# Designing a nanobody against a helix-turn-helix protein

The target is a DNA-binding helix-turn-helix protein from Eubacteriales.

Target sequence: MVREKYKSFYARKKKQSAERAYIMEKQKKTWNKIIGENIRRLRISHNETQAELGESIGYGSTTIANYESGERLPDLITAYAIAQRYHVEMEKLMEEDFTNREYKEN

Starting nanobody (the binder), numbered sequentially: QVKLEESGGGLVQAGGSLRLSCAASERSERIGAIAWFRQAPGAEREFVAVIFWKGGATYYADSVKGRFTISRDNAKVTVYLQMNNLKREDTAVYFCAVRLRRSDDSGGDPFQYWGQGTQVTVSS

A model of the two together, with the target as the first chain:
């Protein structure tokens, strides 16, 4: 389920070997970057600034910049709000190359 | 500190409707989002619906989509949950919660203030 998969990105895993912990942290950073890039491209394609998107969900432009760079993952409710704002399903936010589809199809 | 006062709960027959209200003791411009959660006996608290104050975006849990509608009155800083076509599984204590507007997301829980809850009981 997409909601459960998203929750697993957000949750912290307890007590694992150092190697396993490193792999999991690296995977989390990859998902943060995929989701952040999708947010950025959706925002730009709707001609909105980071400040405008942030205002719609109660945050400033810095928070949006951190989401878009992958530095911070939005919580589940905030992620769904962003998806709803741009009229996409939550699953599309998590897809690698989702926003590149427009570029590839044209 | 933000105070939240829920009302509108009660006993209703399956297929019926109820409208919950949540009044927040805070200025409209300080509100980021107001959400409804519910907790059935023996279960974990679950998300129901949220409205983001600027822009008015709404989101619903899959289990209530098409049956529940969240709305607001900006002047009163009040949120409503219209619950239609109620089912026995909707029986729970319903809580409203507030996320204050912030300049950034510094982590932590997204909803800082919670109401006392209002009981909704759906009978046969």
């Amino acid at each position: 389920m997409v909601r459960e998969k998203y929750k697993s990105f957000y949750a912290r895993k307890k007590k694992q070997s150092a190697e396993r912990a490193y792999i999991m942290e690296k995977q989390k950073k990859t998902w943060n970057k995929i989701i952040g890039e999708n947010i950025r491209r959706l925002r730009i394609s709707h001609n909105e600034t980071q400040a405008e998107l942030g205002e719609s969900i109660g945050y400033g432009s810095t928070t949006i910049a951190n989401y878009e760079s992958g530095e911070r993952l939005p919580d589940l409710i905030t992620a769904y709000a962003i998806a709803q704002r741009y009229h996409v399903e939550m699953e599309k936010l998590m897809e690698e190359d989702f926003t590149n589809r427009e570029y590839k199809e044209n | 500190q933000v105070k939240l006062e829920e009302s509108g709960g009660g006993l209703v027959q399956a297929g019926g409707s109820l409208r919950l209200s949540c009044a927040a003791s805070e200025r409209s411009e300080r509100i980021g989002a107001i959400a409804w959660f519910r907790q059935a006996p023996g279960a974990e608290r679950e998300f129901v619906a949220v409205i983001f104050w600027k822009g008015g975006a709404t989101y619903y849990a899959d289990s209530v989509k098409g049956r529940f509608t969240i709305s607001r009155d900006n002047a009163k800083v009040t949120v409503y949950l219209q619950m239609n076509n109620l089912k026995r599984e909707d029986t729970a204590v319903y809580f409203c919660a507030v996320r204050l507007r912030r300049s950034d997301d510094s982590g932590g829980d997204p909803f800082q203030y919670w109401g006392q809850g209002t009981q909704v009981t759906v009978s046969s």

All structures and binding effects here were computed and would need experiments to confirm them.

## Round 1: serine 103 to aspartate, serine 106 to threonine, phenylalanine 111 to histidine

These CDR3 replacements lowered predicted affinity. Binder Ser103 had made a backbone hydrogen bond with target Gly60, Ser106 had grazed target Arg72, and Phe111 had rested on target Ile77. The variant had no reliable pose, leaving the cause unclear.

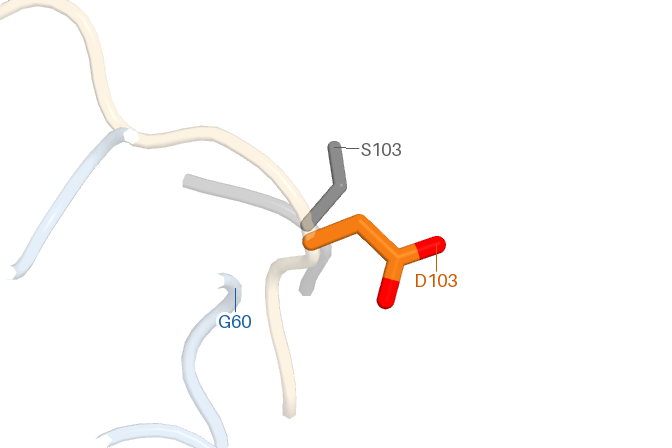
Serine 103 to aspartate near target Gly60, with the old side chain gray, the new one orange and target residues blue. Each close-up shows one of several predicted models, with close polar atoms joined by dashes; the discussion ignores those that don't recur across predictions.

## Round 2: tyrosine 59 to tryptophan, aspartate 105 to leucine

This pair was predicted to be damaging and gave no dependable pose. Binder Tyr59, in CDR2, had contacted target Arg3 and Tyr80. In CDR3, Asp105 had hydrogen-bonded to target Tyr67 and formed a salt bridge with Arg72, which leucine's side chain cannot do.

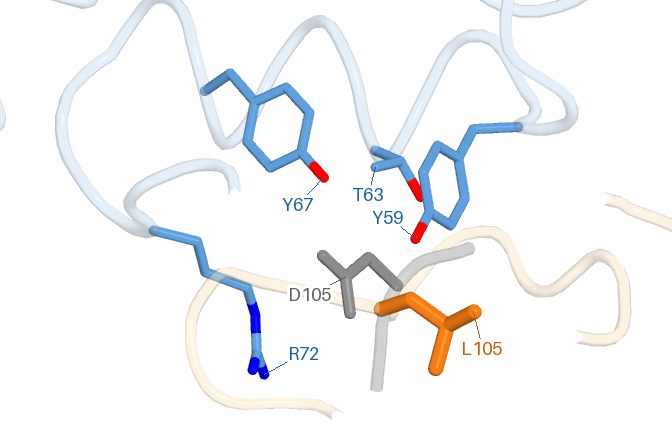
Aspartate 105 to leucine, with target Tyr59, Thr63, Tyr67 and Arg72.

## Round 3: glycine 108 to lysine

Predicted affinity was higher with this CDR3 replacement, which became the current lead. Lysine made no lasting contact where glycine had brushed target Arg72. Elsewhere, binder Gly55 gained a backbone hydrogen bond with target Ser56 and binder Ala57 met target Ala81, although Asp105 lost its salt bridge. Any benefit was probably indirect.

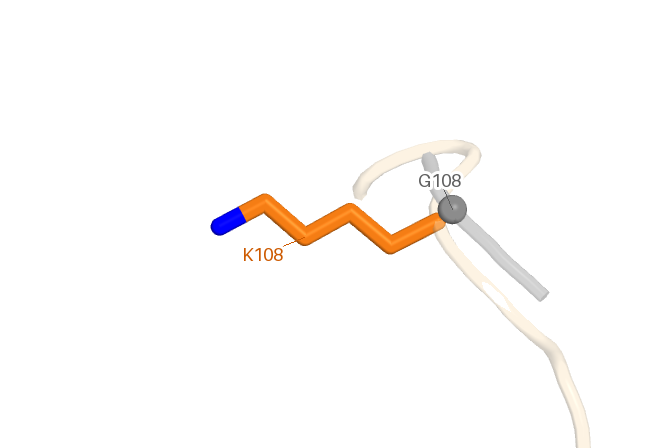
Glycine 108 to lysine, with no target residue close enough to draw.

## Round 4: phenylalanine 52 to serine

By the model, this variant was far less likely to bind, and no reliable pose emerged. The CDR2 ring had covered target Ile57, Ile77 and Ala81, a nonpolar patch that small, polar serine probably could not fill.

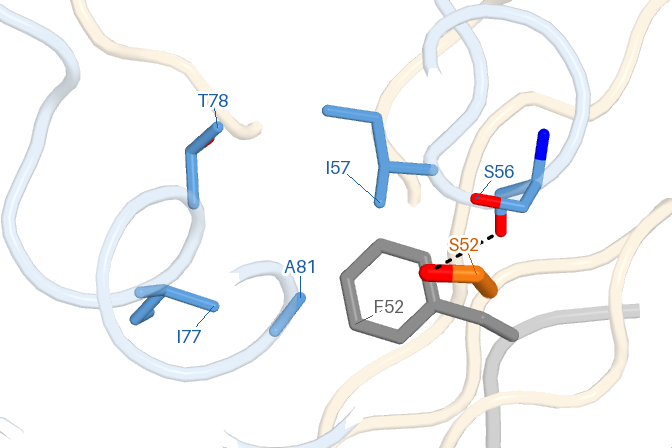
Phenylalanine 52 to serine, with target Ile57, Ile77 and Ala81.

## Round 5: lysine 54 to alanine, glycine 55 to valine, glycine 107 to serine

Together these lowered predicted affinity. In CDR2, alanine gave up the salt bridge to target Glu55, while valine exchanged a backbone hydrogen bond with target Ser56 for packing. Binder position 107 still only skimmed the target, so the lost polar bonds offered a plausible explanation.

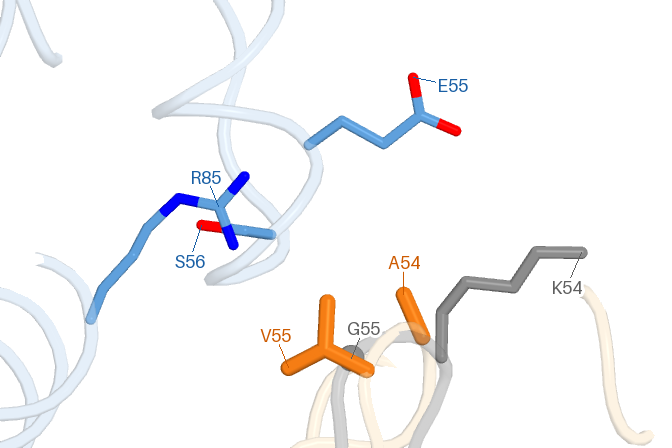
Lysine 54 to alanine and glycine 55 to valine near target Glu55 and Ser56, with the old binder overlaid on the new pose.

## Round 6: phenylalanine 52 to tyrosine, lysine 54 to arginine

Predicted affinity was much lower for this pair. Arginine preserved the salt bridge to target Glu55, but tyrosine kept target Ile57 and Ala81 while losing Ile77. Its hydroxyl may have suited the nonpolar patch poorly, though neither replacement was tested alone.

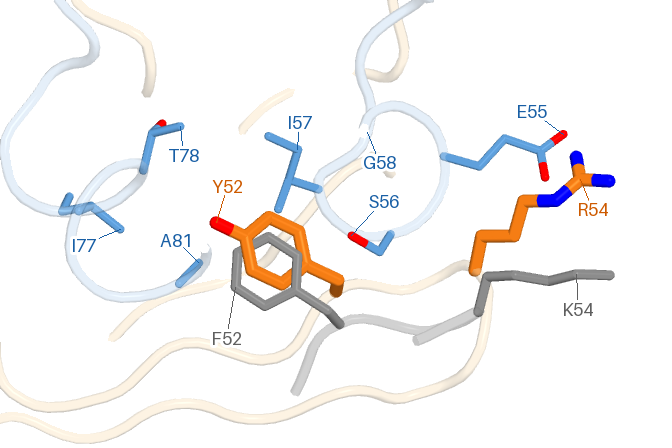
Phenylalanine 52 to tyrosine and lysine 54 to arginine, with target Glu55, Ile57, Ile77 and Ala81.

## Round 7: lysine 54 to tyrosine, glycine 107 to threonine

The model rated this variant less likely to bind. Tyrosine lay against target Glu55 but lacked the charge for a salt bridge. A new hydrogen bond from threonine's backbone to target Tyr10 apparently did not compensate.

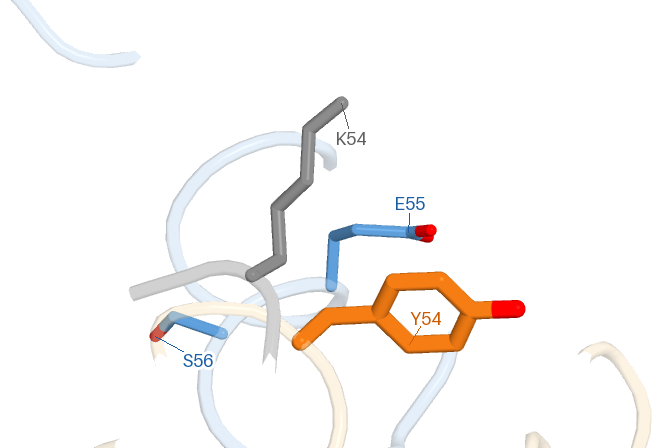
Lysine 54 to tyrosine, with target Glu55 and Ser56.

## Round 8: phenylalanine 111 to methionine

This replacement was predicted to be severely damaging. Phenylalanine had no persistent target contact in the current lead, and methionine only grazed target Ile77, so direct contacts did not explain the result. The ring may have supported the shape of CDR3.

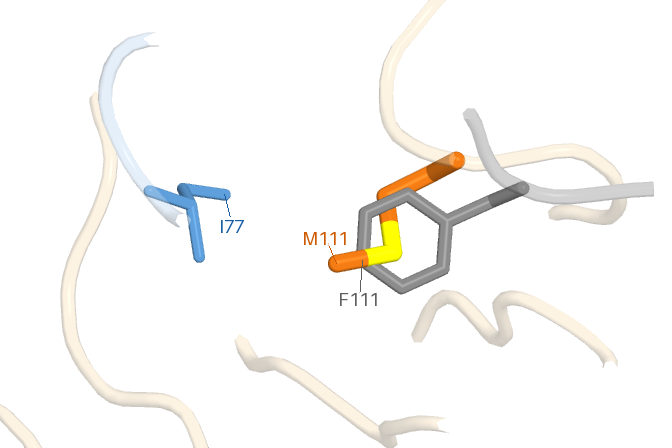
Phenylalanine 111 to methionine, with target Ile77.

## Round 9: serine 103 to threonine

Threonine lowered predicted affinity. Serine's backbone had hydrogen-bonded to target Gly60 and Thr63, whereas threonine merely brushed Thr63. Its branched side chain may have disfavored the loop shape those bonds required.

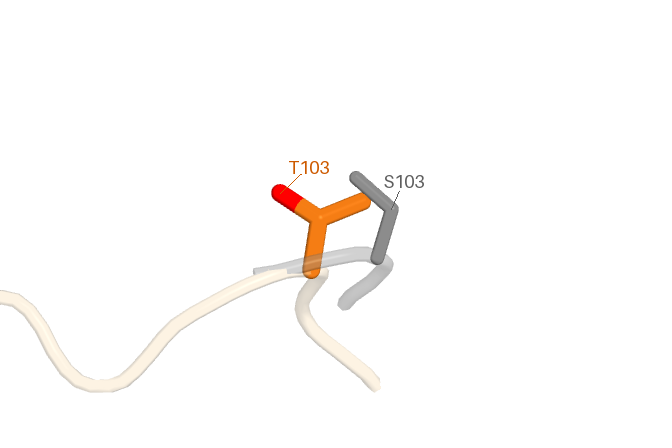
Serine 103 to threonine, with the old binder overlaid on the new pose and no target residue close enough to draw.

## Round 10: aspartate 105 to proline

Proline here was predicted to be damaging. It still packed against target Tyr59 and Thr63 but lost aspartate's hydrogen bonds to target Thr63, Tyr67 and Arg72. Packing alone seemed insufficient at this polar site.

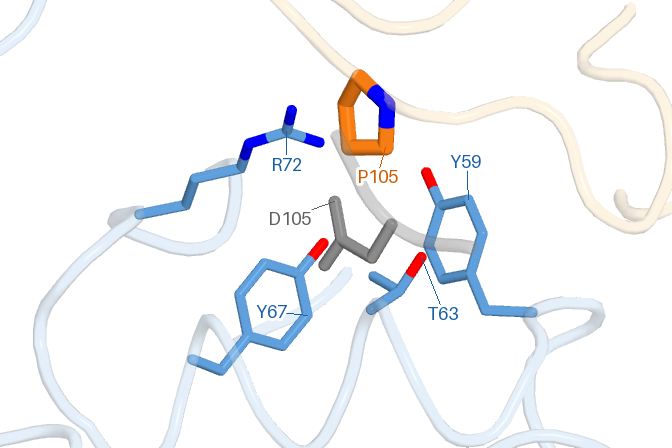
Aspartate 105 to proline near target Tyr59, Thr63, Tyr67 and Arg72, with the old binder overlaid on the new pose.

## Round 11: phenylalanine 52 to tyrosine, arginine 99 to lysine

The pair left predicted affinity far lower. Tyrosine again missed target Ile77. In CDR3, arginine had formed a salt bridge with target Asp75 and a hydrogen bond to Thr78, whereas the shorter lysine contacted target Tyr59 and the Ile57 backbone. Either change could have been responsible.

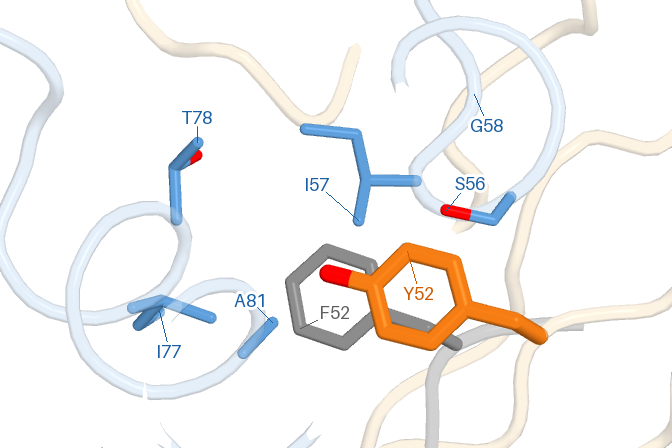
Phenylalanine 52 to tyrosine, with target Ile57, Ile77 and Ala81.

## Round 12: serine 103 to proline

Binding became much less likely, by the model. The backbone bond with target Gly60 survived, but that to Thr63 disappeared and the pose shifted. Proline's rigid ring and missing amide hydrogen probably fitted this stretch badly.

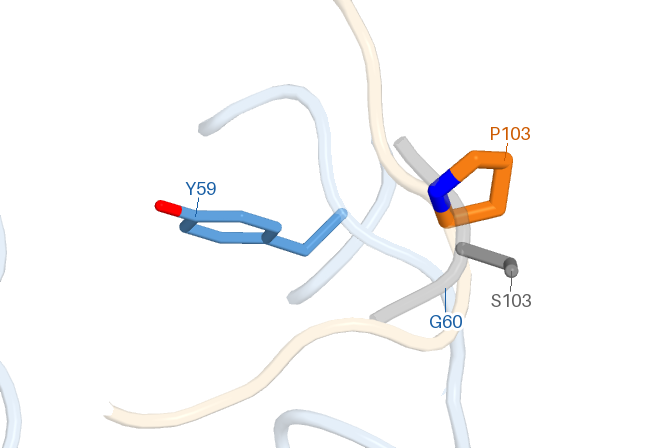
Serine 103 to proline, with target Tyr59 and Gly60.

## Round 13: serine 103 to glycine

Predicted affinity was lower with glycine, which held neither target Gly60 nor Thr63. Although serine had bonded through its backbone, removing its side chain may have left the loop too flexible to keep those bonds.

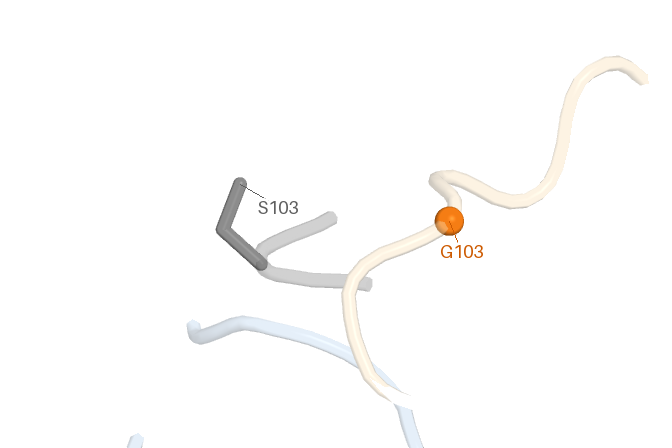
Serine 103 to glycine, with the old binder overlaid on the new pose and no target residue close enough to draw.

## Round 14: aspartate 105 to methionine

Methionine was predicted to be highly damaging. Like proline, it retained packing on target Tyr59 and Thr63 but lost the hydrogen bonds, and here the pose also moved. This again suggested a need for a polar side chain.

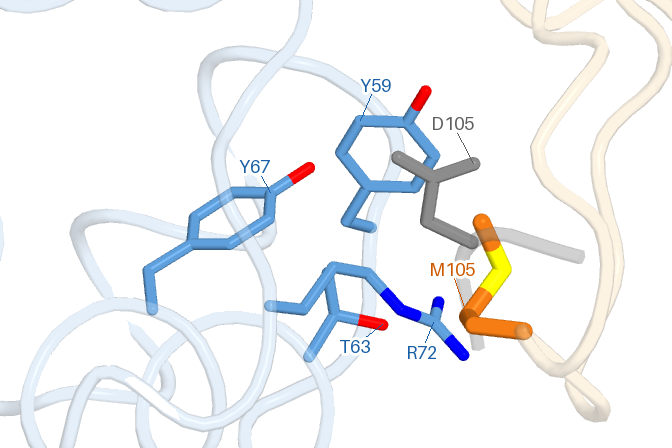
Aspartate 105 to methionine, with target Tyr59, Thr63, Tyr67 and Arg72.

## Round 15: tyrosine 59 to leucine, arginine 102 to glutamine, serine 103 to glutamate

This combination was predicted to be advantageous and became the current lead, retaining Lys108. Leucine kept the contact with target Tyr80 and added Ile77. Glutamine preserved backbone bonds with target Gly58 and Gly60. Glutamate maintained serine's bonds and added hydrogen bonds to target Ser61 and Thr62, where a helix begins and a negative charge is often welcome. The individual contributions could not be separated.

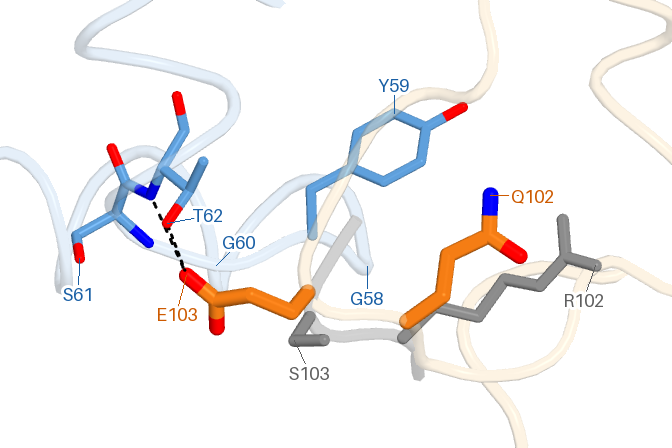
Serine 103 to glutamate and arginine 102 to glutamine, with target Gly58, Gly60, Ser61 and Thr62.

## Round 16: valine 50 to leucine, leucine 59 to arginine, serine 106 to lysine

These replacements made binding less likely, by the model. In CDR2, position 50 lost its faint contact with target Ile77, and arginine kept Ile77 but lost target Tyr80. Binder position 106 remained marginal. Placing a charge on the nonpolar surface may have contributed.

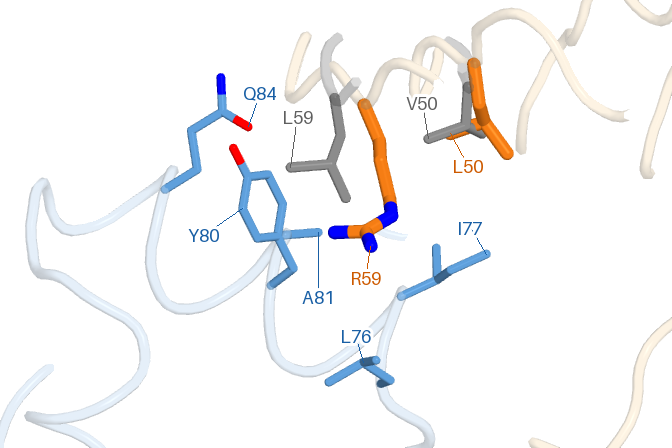
Leucine 59 to arginine and valine 50 to leucine, with target Ile77 and Tyr80.

## Round 17: glycine 107 to serine

Serine gave a lower predicted affinity. Glycine's slight contact with target Arg72 vanished, and binder Glu103 lost its bonds to the backbone of target Ser61 and Thr62, though it gained one with Thr63. Glycine may have permitted a turn that positioned its neighbors.

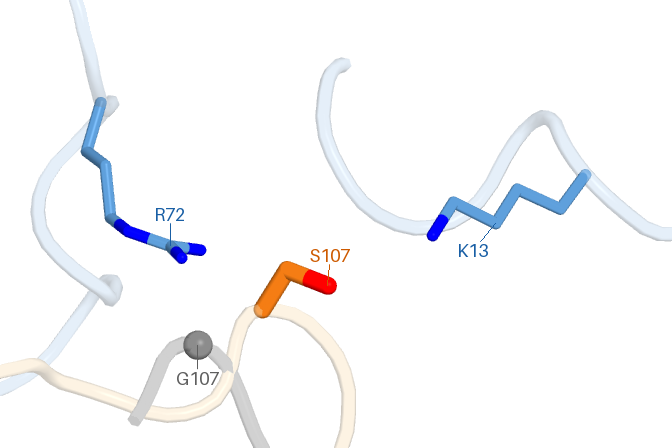
Glycine 107 to serine, with target Lys13 and Arg72.

## Round 18: arginine 99 to leucine, arginine 101 to lysine, glycine 107 to tryptophan

Predicted affinity was far lower, with no trustworthy pose. Binder Arg99 had hydrogen-bonded to target Ile57 and Tyr59, and Arg101 had formed a salt bridge with target Glu55. Leucine's side chain could not supply such hydrogen bonds, and tryptophan may have crowded the loop, but the cause remained unresolved.

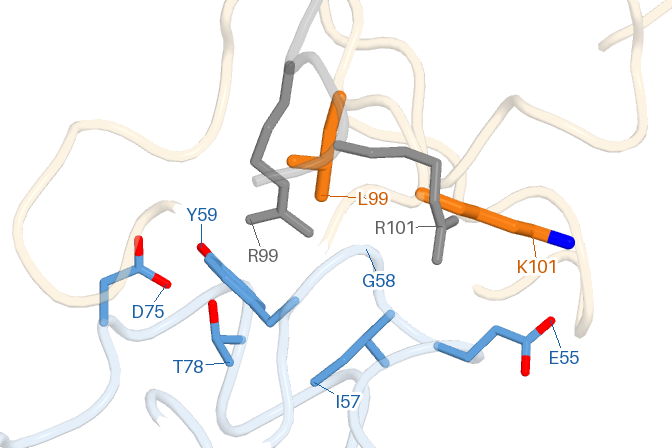
Arginine 99 to leucine and arginine 101 to lysine, with target Glu55, Ile57 and Tyr59.

## Round 19: alanine 33 to leucine, proline 110 to serine

Predicted affinity was higher with this pair, which was carried forward. In CDR1, leucine reached target Ile77, which alanine had not steadily touched. In CDR3, serine gave up proline's packing on target Asp75. Elsewhere, binder Phe52 regained Ile77, and Gly55 regained its bond with target Ser56. Fuller coverage of the nonpolar patch was a plausible, unproven explanation.

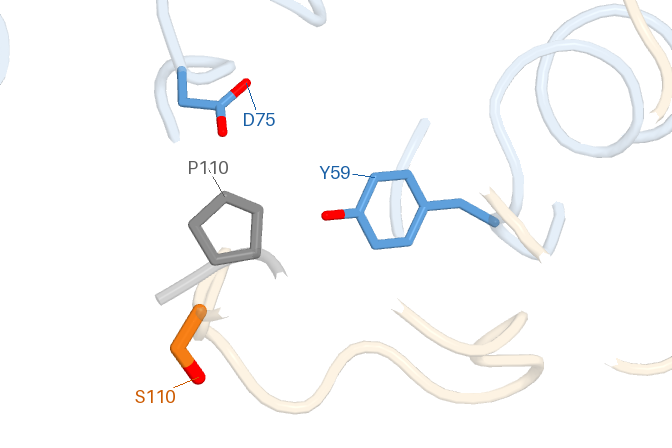
Proline 110 to serine, with target Tyr59 and Asp75.

## The final design

The best design combined the replacements from rounds 3, 15 and 19. It had a confidently modelled interface and a far higher predicted affinity than the start.

Final sequence: QVKLEESGGGLVQAGGSLRLSCAASERSERIGLIAWFRQAPGAEREFVAVIFWKGGATLYADSVKGRFTISRDNAKVTVYLQMNNLKREDTAVYFCAVRLRQEDDSGKDSFQYWGQGTQVTVSS

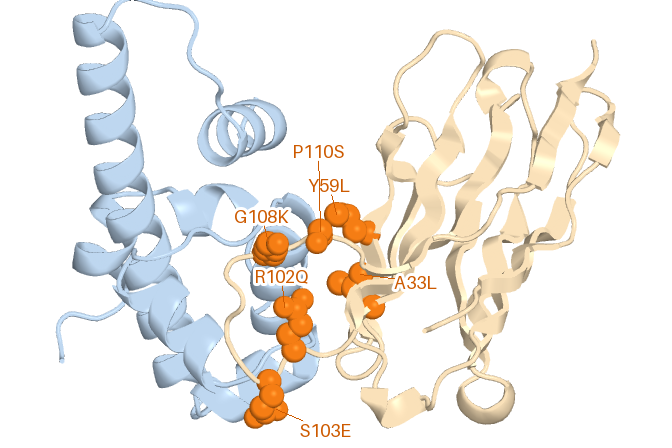
The final complex, with the target pale blue, the binder pale orange and side chains differing from the start as orange spheres.

## What this target wants from a binder

The predictions favor nonpolar side chains around target Ile57, Ile77, Tyr80 and Ala81. Binder Phe52 appeared central, joined in the final design by Leu33, Phe47, Val50 and Leu59.

Around that patch, they favor complementary charges: binder Lys54 against target Glu55, Arg99 against target Asp75, and Asp105 and Asp109 against target Arg72. They also favor a CDR3 backbone that can bond with target Gly58 and Gly60, as Gln102 did. Binder Glu103 arrived with a predicted gain, but its contacts did not persist in the final model. Lys108, Gly107 and Phe111 seemed to help indirectly.

The predictions argue against serine or tyrosine at binder position 52, though tyrosine was only tried in combinations. They also disfavor removing the charge at 54, nonpolar residues at 105, threonine, proline or glycine at 103, larger residues at 107, and methionine at 111.